Q: The target is CoA-binding domain-containing protein, from Archaea. Every structure and every binding outcome discussed here is a computer prediction, not a laboratory measurement.
Target sequence: MILDKPAMIKDLLEKSKTIAVVGMSPNPERDSNKVGKYLIDIGYNVIPVNPTVTEIYGKKTYPSILDIPRDVKIDIVDIFRNPEASKEVVLQAPSLHPKAVWLQLGAESPDVIKTALSENLNVVYGICIMETHKKVSSDTFFSI
Starting binder sequence: MLSPEELAARMDELSKLIMKYKDKDRERTRQLVAQFMQALLEFEEQVGDDPELQEELQIYKVFAKRFKSKFFESEEEFEQFYQQQRQQQQ

The predicted pose of the binder on its target:
């Protein structure tokens, strides 16, 4: 289902421990790096997914979400890829049984969202996980 | 007459084209948004009470609103442009 209620999103963020950040860049000037770094700093177990590097911030980086060891429970698949690549990730995501797929603003399209729904995934779109987490940590989330 | 499935495929393709041209050709992008809106209106006429199609309709409405707000200064400007585009297609 689409998770668009503030209470649902707060519950997701509070109950999640491990986040796969798909398309996380090693470049600190990229949004995917800033968001991934934020999630690390606030205490999430971040697993970077990027086929071009083997490590980001001391975290072992995997080429795809299918390469993550099966004994690691992924709660959120957070996606920073273009819509075509994001569709591929969404098609792979059910095998991880995540609580949700989170489409960052550059990753979303009607087709990708519909694909996630057809795969019976919970999907968040239209909002940034970092900015949302900052709001959930304050009183402003429910007032906006 | 296109089916709901064909209209959805058209809107999916149009959203890709809008993103492709958004920083390259503003007039082409505005034309694509008008075409997206036309397909959306035709899709909305056909969804009926189908829960799955109603959910898809809401997704397309979100994107239509974003596209209009990004490439037009107002609803009035969009409407004038939209009507002009329909006249040119006839």
């Amino acid at each position: 289902m689409i998770l668009d209620k503030p209470a649902m999103i707060k519950d997701l963020l509070e109950k999640s421990k491990t986040i796969a950040v798909v398309g996380m860049s090693p470049n600190p000037e990229r949004d995917s790096n800033k968001v991934g770094k934020y999630l690390i700093d606030i205490g999430y177990n971040v697993i970077p997914v990027n086929p071009t590097v083997t490590e980001i911030y001391g975290k072992k980086t995997y080429p795809s979400i299918l390469d993550i060891p099966r004994d690691v429970k992924i709660d959120i698949v957070d996606i920073f890829r273009n819509p075509e690549a994001s569709k591929e990730v969404v098609l792979q995501a059910p095998s991880l049984h995540p609580k949700a797929v989170w489409l960052q603003l550059g990753a979303e399209s009607p087709d990708v969202i519909k694909t996630a729904l057809s795969e019976n995934l919970n999907v968040v779109y239209g909002i940034c996980i970092m900015e949302t987490h900052k709001k959930v940590s304050s009183d402003t989330f429910f007032s906006i | 007459m296109l089916s709901p499935e064909e209209l959805a495929a058209r809107m999916d393709e149009l959203s890709k084209l809008i993103m492709k041209y958004k920083d390259k050709d503003r007039e082409r992008t505005r034309q694509l948004v008008a075409q997206f809106m036309q397909a959306l209106l035709e899709f909305e006429e056909q969804v009926g009470d189908d829960p799955e199609l109603q959910e898809e309709l809401q997704i397309y409405k979100v994107f239509a609103k974003r596209f209009k707000s990004k490439f037009f200064e107002s609803e009035e400007e969009f409407e004038q442009f939209y009507q002009q585009q329909r006249q040119q297609q006839q």

Q: What is the net effect on predicted binding when the incumbent, here the starting binder, is altered to put phenylalanine in place of Ile59?

A: A large net loss in predicted binding, so the starting binder remains the incumbent. Ile59 lies on the binder's third helix and packs against the target's Ile2, Pro110 and Ile113. With Phe59 the model finds no placement on the target that it trusts, so there are no new contacts to read. Phenylalanine is just as greasy but bulkier, so size may be the problem.

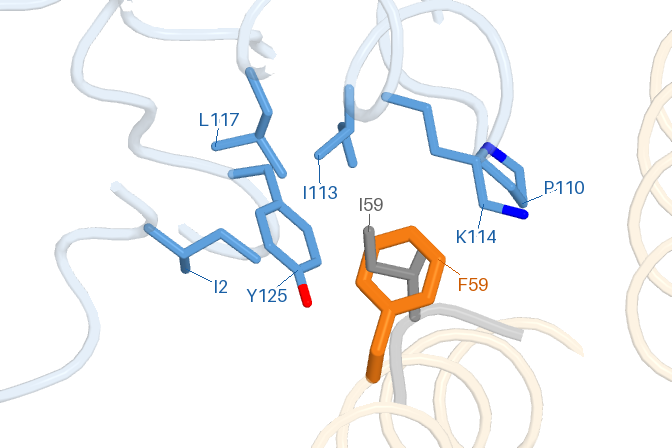
Phenylalanine (orange) in place of Ile59 (gray) on the binder, with the target's Ile2, Pro110, Ile113, Lys114, Leu117 and Tyr125 in blue. Dashes in these pictures mark polar contacts in a single prediction; a bond that most other predictions lack is treated as absent in the text.

Q: Does the double mutant with serine in place of Glu55 and alanine in place of Arg66 reduce predicted binding to the target?

A: Yes, it is predicted to reduce it greatly, and the incumbent is unchanged. Both residues are on helix 3. Glu55 rests on the target's Leu117, while Arg66 forms a salt bridge with the target's Glu108. The mutant has no reliable predicted pose. Alanine cannot replace the positive charge facing Glu108, which may matter, but the two mutations came together and their shares can't be separated.

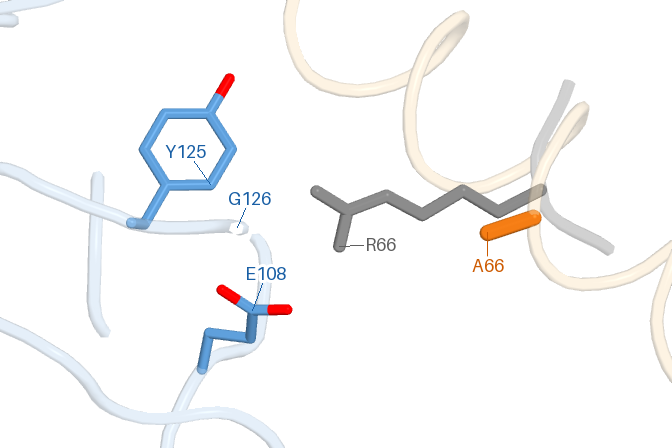
Alanine in place of Arg66 on the binder, shown with the target's Glu108, Tyr125 and Gly126.

Q: If histidine were put in place of Val62, would you call the result a stronger or weaker predicted binder?

A: Stronger, by prediction, and His62 is carried forward in the new incumbent. Val62, on helix 3, only grazes the target's Tyr125. His62 packs on both Tyr125 and Glu108 and hydrogen-bonds to Glu108. Nearby, Arg66 gains a hydrogen bond to the backbone of the target's Leu105, and Glu55 reaches Ile2. On helix 1, Asp12 no longer crowds the target's Asp111, a residue of the same charge. The likely reason for the gain is that a polar, aromatic side chain suits a site between an acid and a tyrosine better than a small greasy one.

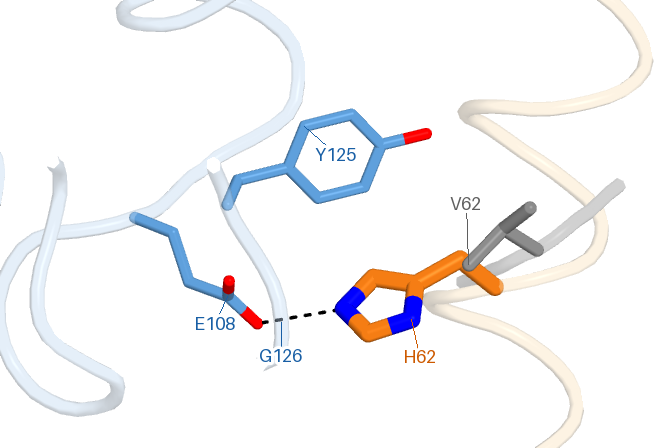
Histidine in place of Val62 on the binder, with the target's Glu108, Tyr125 and Gly126.

Q: Does the mutant with glutamine in place of Ser15 and glutamate in place of Lys16 lose predicted affinity for the target?

A: Yes, some predicted affinity is lost, and the His62 design stays the incumbent. Both positions are on helix 1. Ser15 packs on the target's Pro110; Gln15 keeps that contact and adds Ser109. Lys16 sits at the edge of Asp111, and Glu16 touches nothing steadily. Elsewhere, Glu56 loses its salt bridge with the target's Lys114, and Arg66 loses its hydrogen bond to the Leu105 backbone. Those lost polar links may explain the decline, but not which mutation caused it.

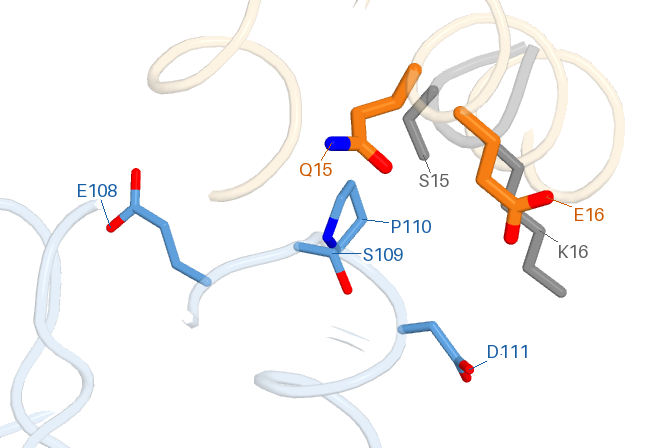
Glutamine in place of Ser15 and glutamate in place of Lys16 on the binder, with the target's Glu108, Ser109, Pro110 and Asp111.

Q: Compared with the incumbent, does the mutant with serine in place of Glu55 and leucine in place of Phe63 have improved predicted binding?

A: No, predicted binding declines sharply, and the incumbent holds. Phe63, on helix 3, packs on the target's Glu108, Ser109, Pro110 and Ile113; Leu63 keeps only Glu108. Ser55 loses Glu55's contact with Ile2. The whole binder shifts: Lys16 now pairs with the target's Glu84 and Met19 meets Leu105 and Gly106, but Asp12 loses its salt bridge with Lys114, Ser15 leaves Pro110 and Ile59 leaves Ile2. Leucine is greasy but lacks the aromatic ring, which may be what this site needs, though Ser55 could share the blame.

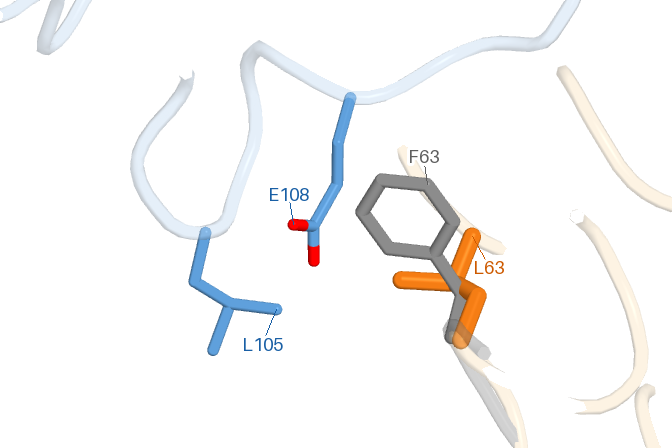
Leucine in place of Phe63, with the old binder laid onto the new pose, and the target's Leu105 and Glu108.

Q: Is the mutant with proline in place of Ser15 and lysine in place of Arg66 worse at predicted binding than the incumbent?

A: No, it is predicted to be better, and both mutations enter the new incumbent. Pro15 packs on the target's Pro110 just as Ser15 did. Lys66 keeps the salt bridge with Glu108 and the hydrogen bond to the Leu105 backbone, giving up only the packing on Leu105. Asp12 now also packs on Lys114, while Glu13 comes near Asp111, a like charge that should not help. Proline is often disruptive inside a helix, yet the model accepts it here. These contacts don't clearly explain the gain, nor say which mutation earns it.

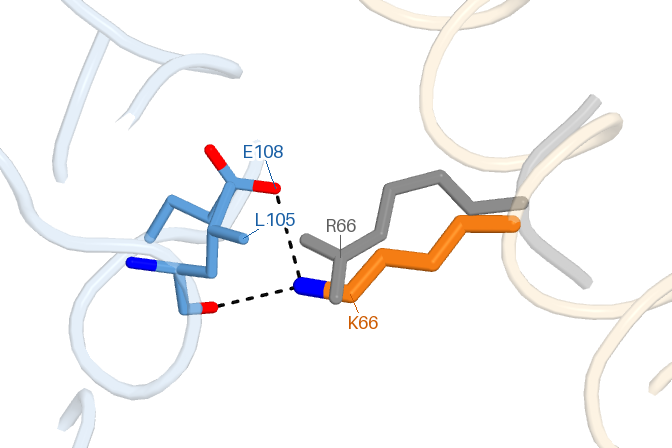
Lysine in place of Arg66 on the binder, with the target's Leu105 and Glu108.

Q: What is the net effect on predicted binding when the incumbent is altered to carry glutamine in place of Asp12 and asparagine in place of Ile59?

A: A large net loss in predicted binding; the incumbent is kept. Asp12, on helix 1, packs on the target's Lys114 and forms a salt bridge with it. Ile59 fills the greasy site by Ile2, Pro110 and Ile113. The model cannot place this mutant with confidence. Neutral glutamine cannot form that salt bridge, and polar asparagine is a poor match for greasy neighbours. Either could be responsible.

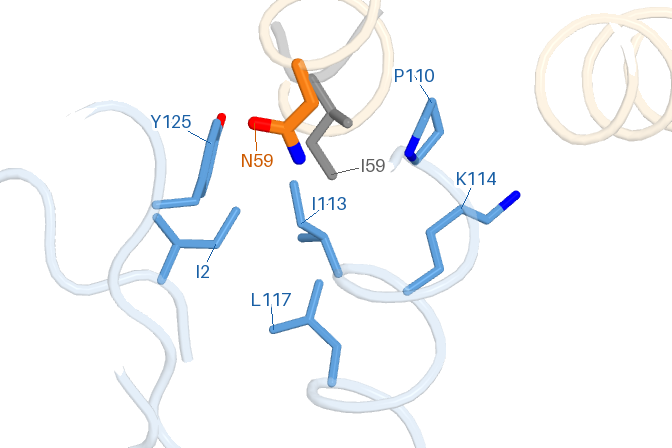
Asparagine in place of Ile59, laid onto the earlier design's pose, with the target's Ile2, Pro110, Ile113, Lys114, Leu117 and Tyr125.

Q: Does putting glutamate in place of Lys16 and tyrosine in place of Glu56 reduce predicted binding to the target?

A: No, predicted binding holds at about the same level, and the incumbent is not replaced. In the incumbent, Lys16 forms a salt bridge with the target's Asp111; Glu16 instead lies near Glu84, another acid. Glu56, on helix 3, both packs on the target's Lys114 and pairs with its charge, whereas Tyr56 only packs. Glu55 gains Leu117, and Glu13 moves away from Asp111. Gains and losses may be cancelling out, but the pair can't show what each mutation does alone.

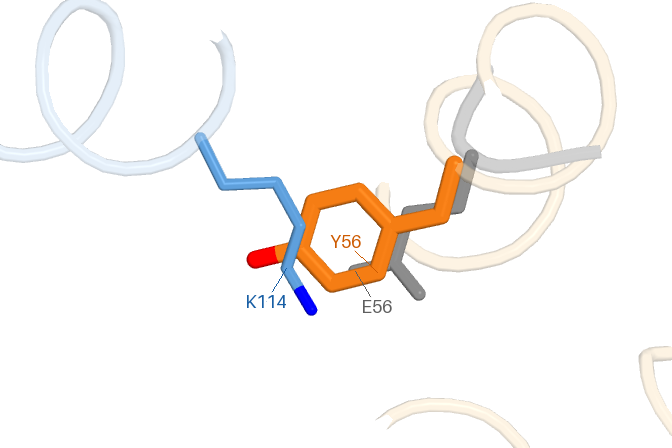
Tyrosine in place of Glu56 on the binder, with the target's Lys114.

Q: If tyrosine were put in place of Glu56 and arginine in place of Phe63, would you call the result a stronger or weaker predicted binder?

A: Much weaker, by prediction, so the incumbent stands. No dependable pose emerges, and the contacts of Glu56 with Lys114 and of Phe63 with Glu108, Ser109, Pro110 and Ile113 can't be traced. Tyr56 was tolerated alongside Glu16, so suspicion falls on Arg63: a long, charged side chain is ill suited to packing against Pro110 and Ile113. That remains an inference, since the two changes were made together.

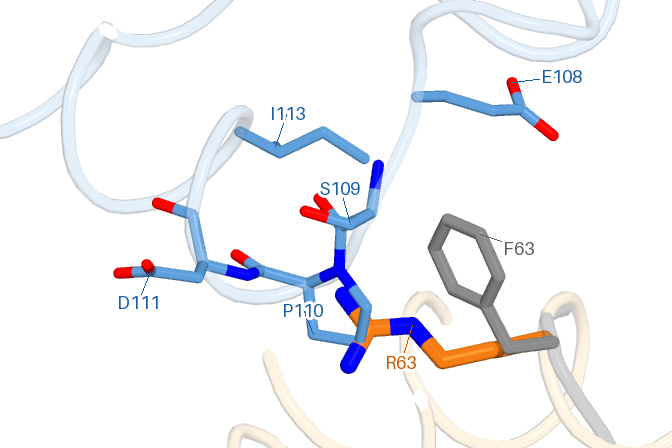
Arginine in place of Phe63, laid onto the earlier design's pose, with the target's Glu108, Ser109, Pro110, Asp111 and Ile113.

Q: Does the mutant with isoleucine in place of Glu56 lose predicted affinity for the target?

A: No, predicted affinity is roughly preserved, though with no gain to displace the incumbent. Glu56's packing and salt bridge with the target's Lys114 both vanish, and Ile56 makes no lasting contact. As a single mutation, this is informative: the Glu56 salt bridge appears dispensable. One likely reason is that Asp12 and Tyr60 also engage Lys114.

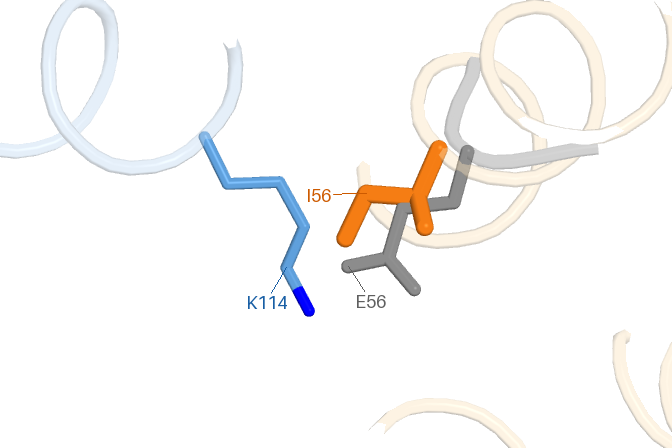
Isoleucine in place of Glu56 on the binder, with the target's Lys114.

Q: Compared with the incumbent, does the mutant with glutamine in place of Met19 and arginine in place of Phe63 have improved predicted binding?

A: No, predicted binding falls a long way, and the incumbent remains. Met19, on helix 1, has no steady contact with the target in the incumbent, whereas Phe63 packs on Glu108, Ser109, Pro110 and Ile113. Again the model offers no trustworthy pose. Arg63 is the likelier culprit, because it puts a charge where a greasy ring had been, but Gln19 is not formally cleared.

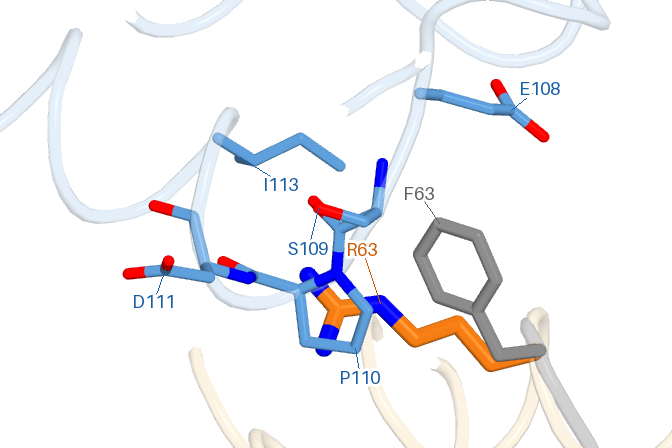
Arginine in place of Phe63 in the mutant that also carries Gln19, laid onto the earlier design's pose, with the target's Glu108, Ser109, Pro110, Asp111 and Ile113.

Q: Is the mutant with lysine in place of Asp12 and leucine in place of Phe63 worse at predicted binding than the incumbent?

A: Yes, far worse by prediction, and the incumbent is retained. Lys12 loses both the packing and the salt bridge with the target's Lys114, as expected when a positive charge faces another. Leu63 merely skims Leu105 and Glu108. The binder shifts, bringing Lys16 onto Pro83, Met19 onto Leu105 and Glu13 near Glu84, a like charge. Pro15 leaves Pro110, Glu55 leaves Ile2, and Glu13 leaves Asp111. The damage can't be divided between the two mutations.

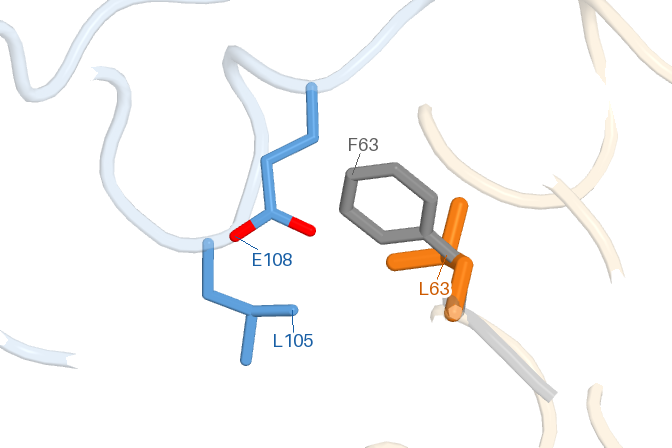
Leucine in place of Phe63 in the mutant that also carries Lys12, with the old binder laid onto the new pose, and the target's Leu105 and Glu108.

Q: What is the net effect on predicted binding when the incumbent is altered to carry arginine in place of Ile59?

A: A large net loss in predicted binding, leaving the incumbent in place. Ile59's packing on Ile2, Pro110 and Ile113 has no counterpart, because the mutant lacks a confident placement. This mutation stands alone, so the loss belongs to it. A long, charged side chain probably cannot settle among those greasy target residues.

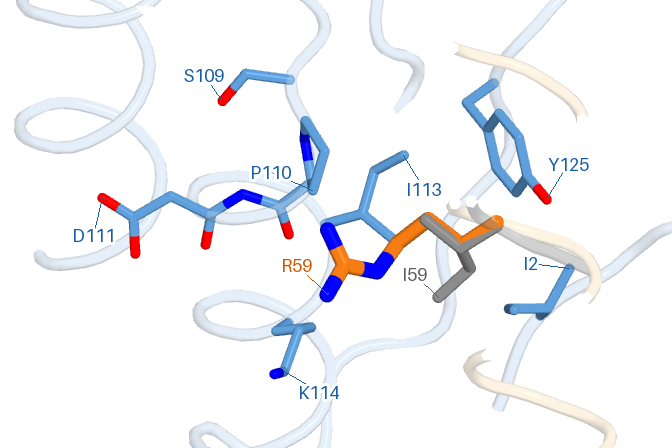
Arginine in place of Ile59, laid onto the earlier design's pose, with the target's Ile2, Ser109, Pro110, Asp111, Ile113, Lys114 and Tyr125.

Q: Does putting arginine in place of Lys16 and threonine in place of Phe63 reduce predicted binding to the target?

A: Yes, the predicted reduction is large, and the incumbent carries on. Arg16 keeps the positive charge that Lys16 uses to pair with the target's Asp111. Thr63 is the more drastic change: it is smaller, more polar and has no ring to cover Glu108, Ser109, Pro110 and Ile113. That makes it the probable cause, but with no firm pose and two mutations, it isn't proven.

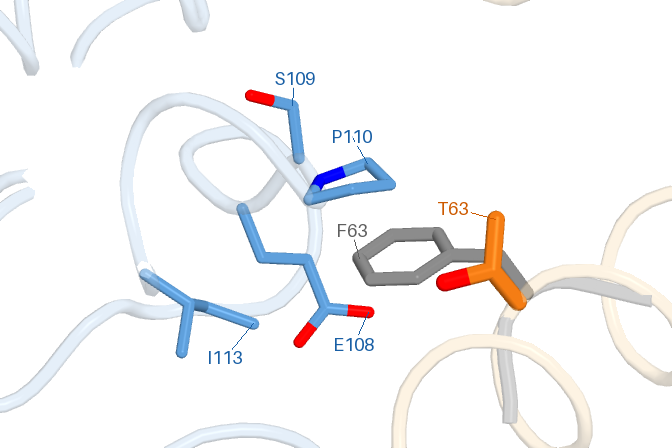
Threonine in place of Phe63, laid onto the earlier design's pose, with the target's Glu108, Ser109, Pro110 and Ile113.

Q: If tyrosine were put in place of Met11 and methionine in place of Tyr60, would you call the result a stronger or weaker predicted binder?

A: Much weaker, by prediction; the incumbent survives. Tyr60, on helix 3, packs on the target's Pro110 and hydrogen-bonds to Lys114, and Met60 does neither. Met11, on helix 1, just brushes Pro110, and Tyr11 finds no steady contact. Asp12 also stops packing on Lys114, and Glu13 is no longer near Asp111. Methionine lacks tyrosine's ring and hydroxyl, a plausible reason for the loss, although Tyr11 may contribute.

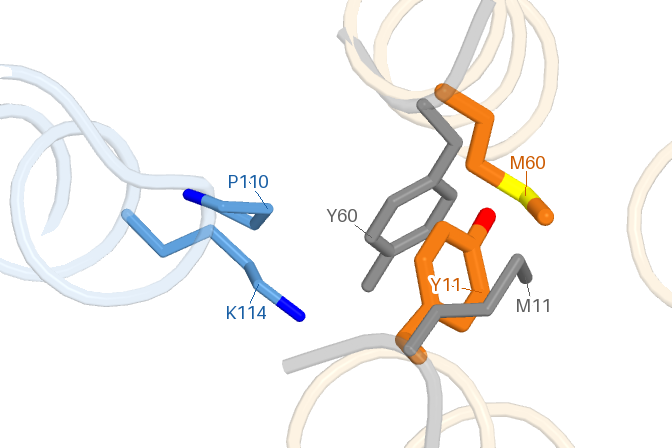
Methionine in place of Tyr60 and tyrosine in place of Met11 on the binder, with the target's Pro110 and Lys114.

Q: Does the mutant with tyrosine in place of Phe63 lose predicted affinity for the target?

A: Yes, much predicted affinity is lost, and the incumbent stays put. The contacts alone would not suggest it. Tyr63 still packs on Glu108, Ser109, Pro110 and Ile113, and adds hydrogen bonds to Glu108 and to the backbone of Ser109. Glu55 gains Leu117, and Glu13 moves off Asp111. The one clear cost is Lys66's hydrogen bond to the Leu105 backbone, which seems too little for so large a drop. Perhaps the extra polar hydroxyl is poorly tolerated here. The lesson is that more hydrogen bonds need not mean better predicted binding.

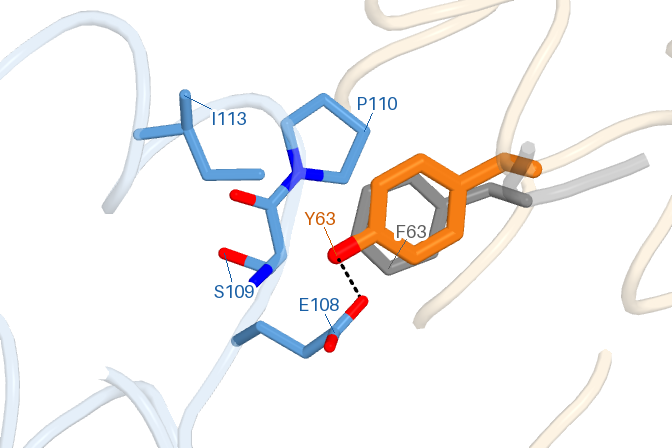
Tyrosine in place of Phe63 on the binder, with the target's Glu108, Ser109, Pro110 and Ile113.

Q: Compared with the incumbent, does the mutant with leucine in place of Lys16 have improved predicted binding?

A: No, predicted binding declines, though less severely than with the changes at Phe63, and the incumbent is kept. Lys16's salt bridge with the target's Asp111 disappears, and Leu16 makes no steady contact. Glu13 also moves away from Asp111. Losing a positive charge opposite an acid is the likely reason. It isn't an absolute requirement, since Glu16 came out level when paired with Tyr56.

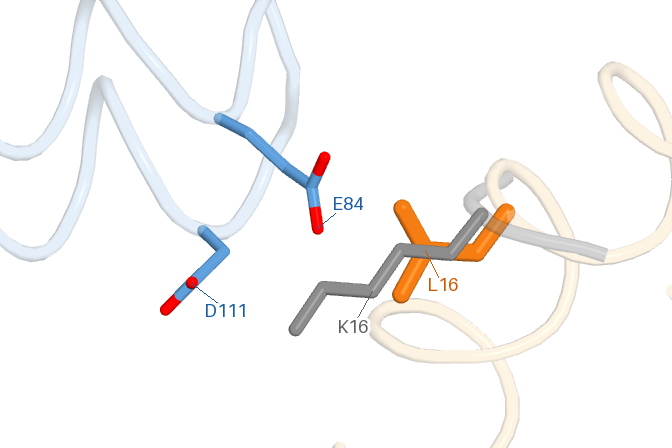
Leucine in place of Lys16 on the binder, with the target's Glu84 and Asp111.

Q: Is the mutant with alanine in place of Lys16 and asparagine in place of Phe63 worse at predicted binding than the incumbent?

A: Yes, far worse by prediction, so the incumbent is untouched. Ala16 cannot make the salt bridge with Asp111, and Asn63 swaps a greasy ring for a small polar group beside Pro110 and Ile113. The model gives no pose to rely on. Losing Lys16's charge in the leucine mutant cost less than this, so Asn63 probably does much of the harm, but the pair doesn't settle it.

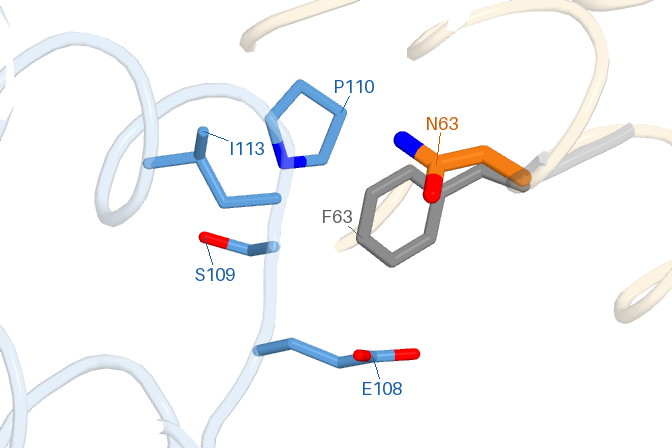
Asparagine in place of Phe63, laid onto the earlier design's pose, with the target's Glu108, Ser109, Pro110 and Ile113.

Q: What is the net effect on predicted binding when the incumbent is altered to carry glutamine in place of Glu55 and tyrosine in place of Glu56?

A: A net gain in predicted binding, and both mutations are carried into a new incumbent. Gln55 packs on the target's Ile2 as Glu55 did, but without a charge. Tyr56 keeps the packing on Lys114 and gives up the salt bridge. Removing a charge beside greasy Ile2 may help, but the contacts hardly change and don't account for the gain. Nor can it be assigned to one mutation: Tyr56 was only level when paired with Glu16, and Gln55 was never tried alone.

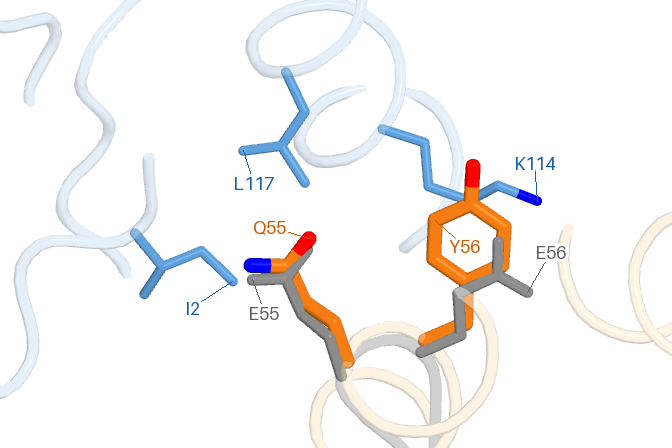
Glutamine in place of Glu55 and tyrosine in place of Glu56 on the binder, with the target's Ile2, Lys114 and Leu117.

Q: Which design is best overall, and what does it carry?

A: This latest incumbent is the best, predicted to bind far better than the starting binder. It carries Pro15, Gln55, Tyr56, His62 and Lys66. Whether it really binds is unknown.
Final binder sequence: MLSPEELAARMDELPKLIMKYKDKDRERTRQLVAQFMQALLEFEEQVGDDPELQQYLQIYKHFAKKFKSKFFESEEEFEQFYQQQRQQQQ

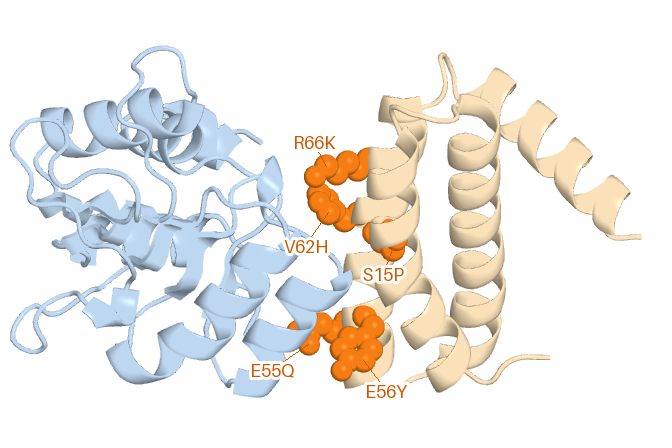
The whole final complex, with the target in pale blue, the binder in pale orange and the side chains that differ from the start as orange spheres.

Q: What does this target want from a binder?

A: The predictions favor a greasy core on helix 3, framed by matched charges. At 63, keep phenylalanine: tyrosine alone was predicted to be much worse, and every mutant with leucine, arginine, threonine or asparagine there also fell far, though each carried a second mutation. At 59, keep isoleucine against Ile2, Pro110 and Ile113. Phenylalanine and arginine each failed alone in the predictions, and asparagine failed in a pair. Tyr60 looks valuable for Pro110 and Lys114, though its only test was a paired one.

Around that core, the predictions favor histidine at 62, beside Glu108 and Tyr125, and a positive charge at 66 for Glu108 and the Leu105 backbone. Lysine serves at 66, while alanine appeared only in a failed pair. On helix 1, an acid at 12 suits Lys114, and a lysine at 16 suits Asp111, with some tolerance at 16. Proline at 15 is accepted against Pro110.

Position 56 is forgiving: glutamate and isoleucine are predicted to be about equal, and tyrosine belongs to the best design. At 55, glutamine beside Ile2 is favored in that same pair, while serine appeared only in mutants that did badly. What to avoid is mainly charge or added polarity in the greasy core, extra bulk at 59, and trusting a new hydrogen bond to make up for a disturbed core.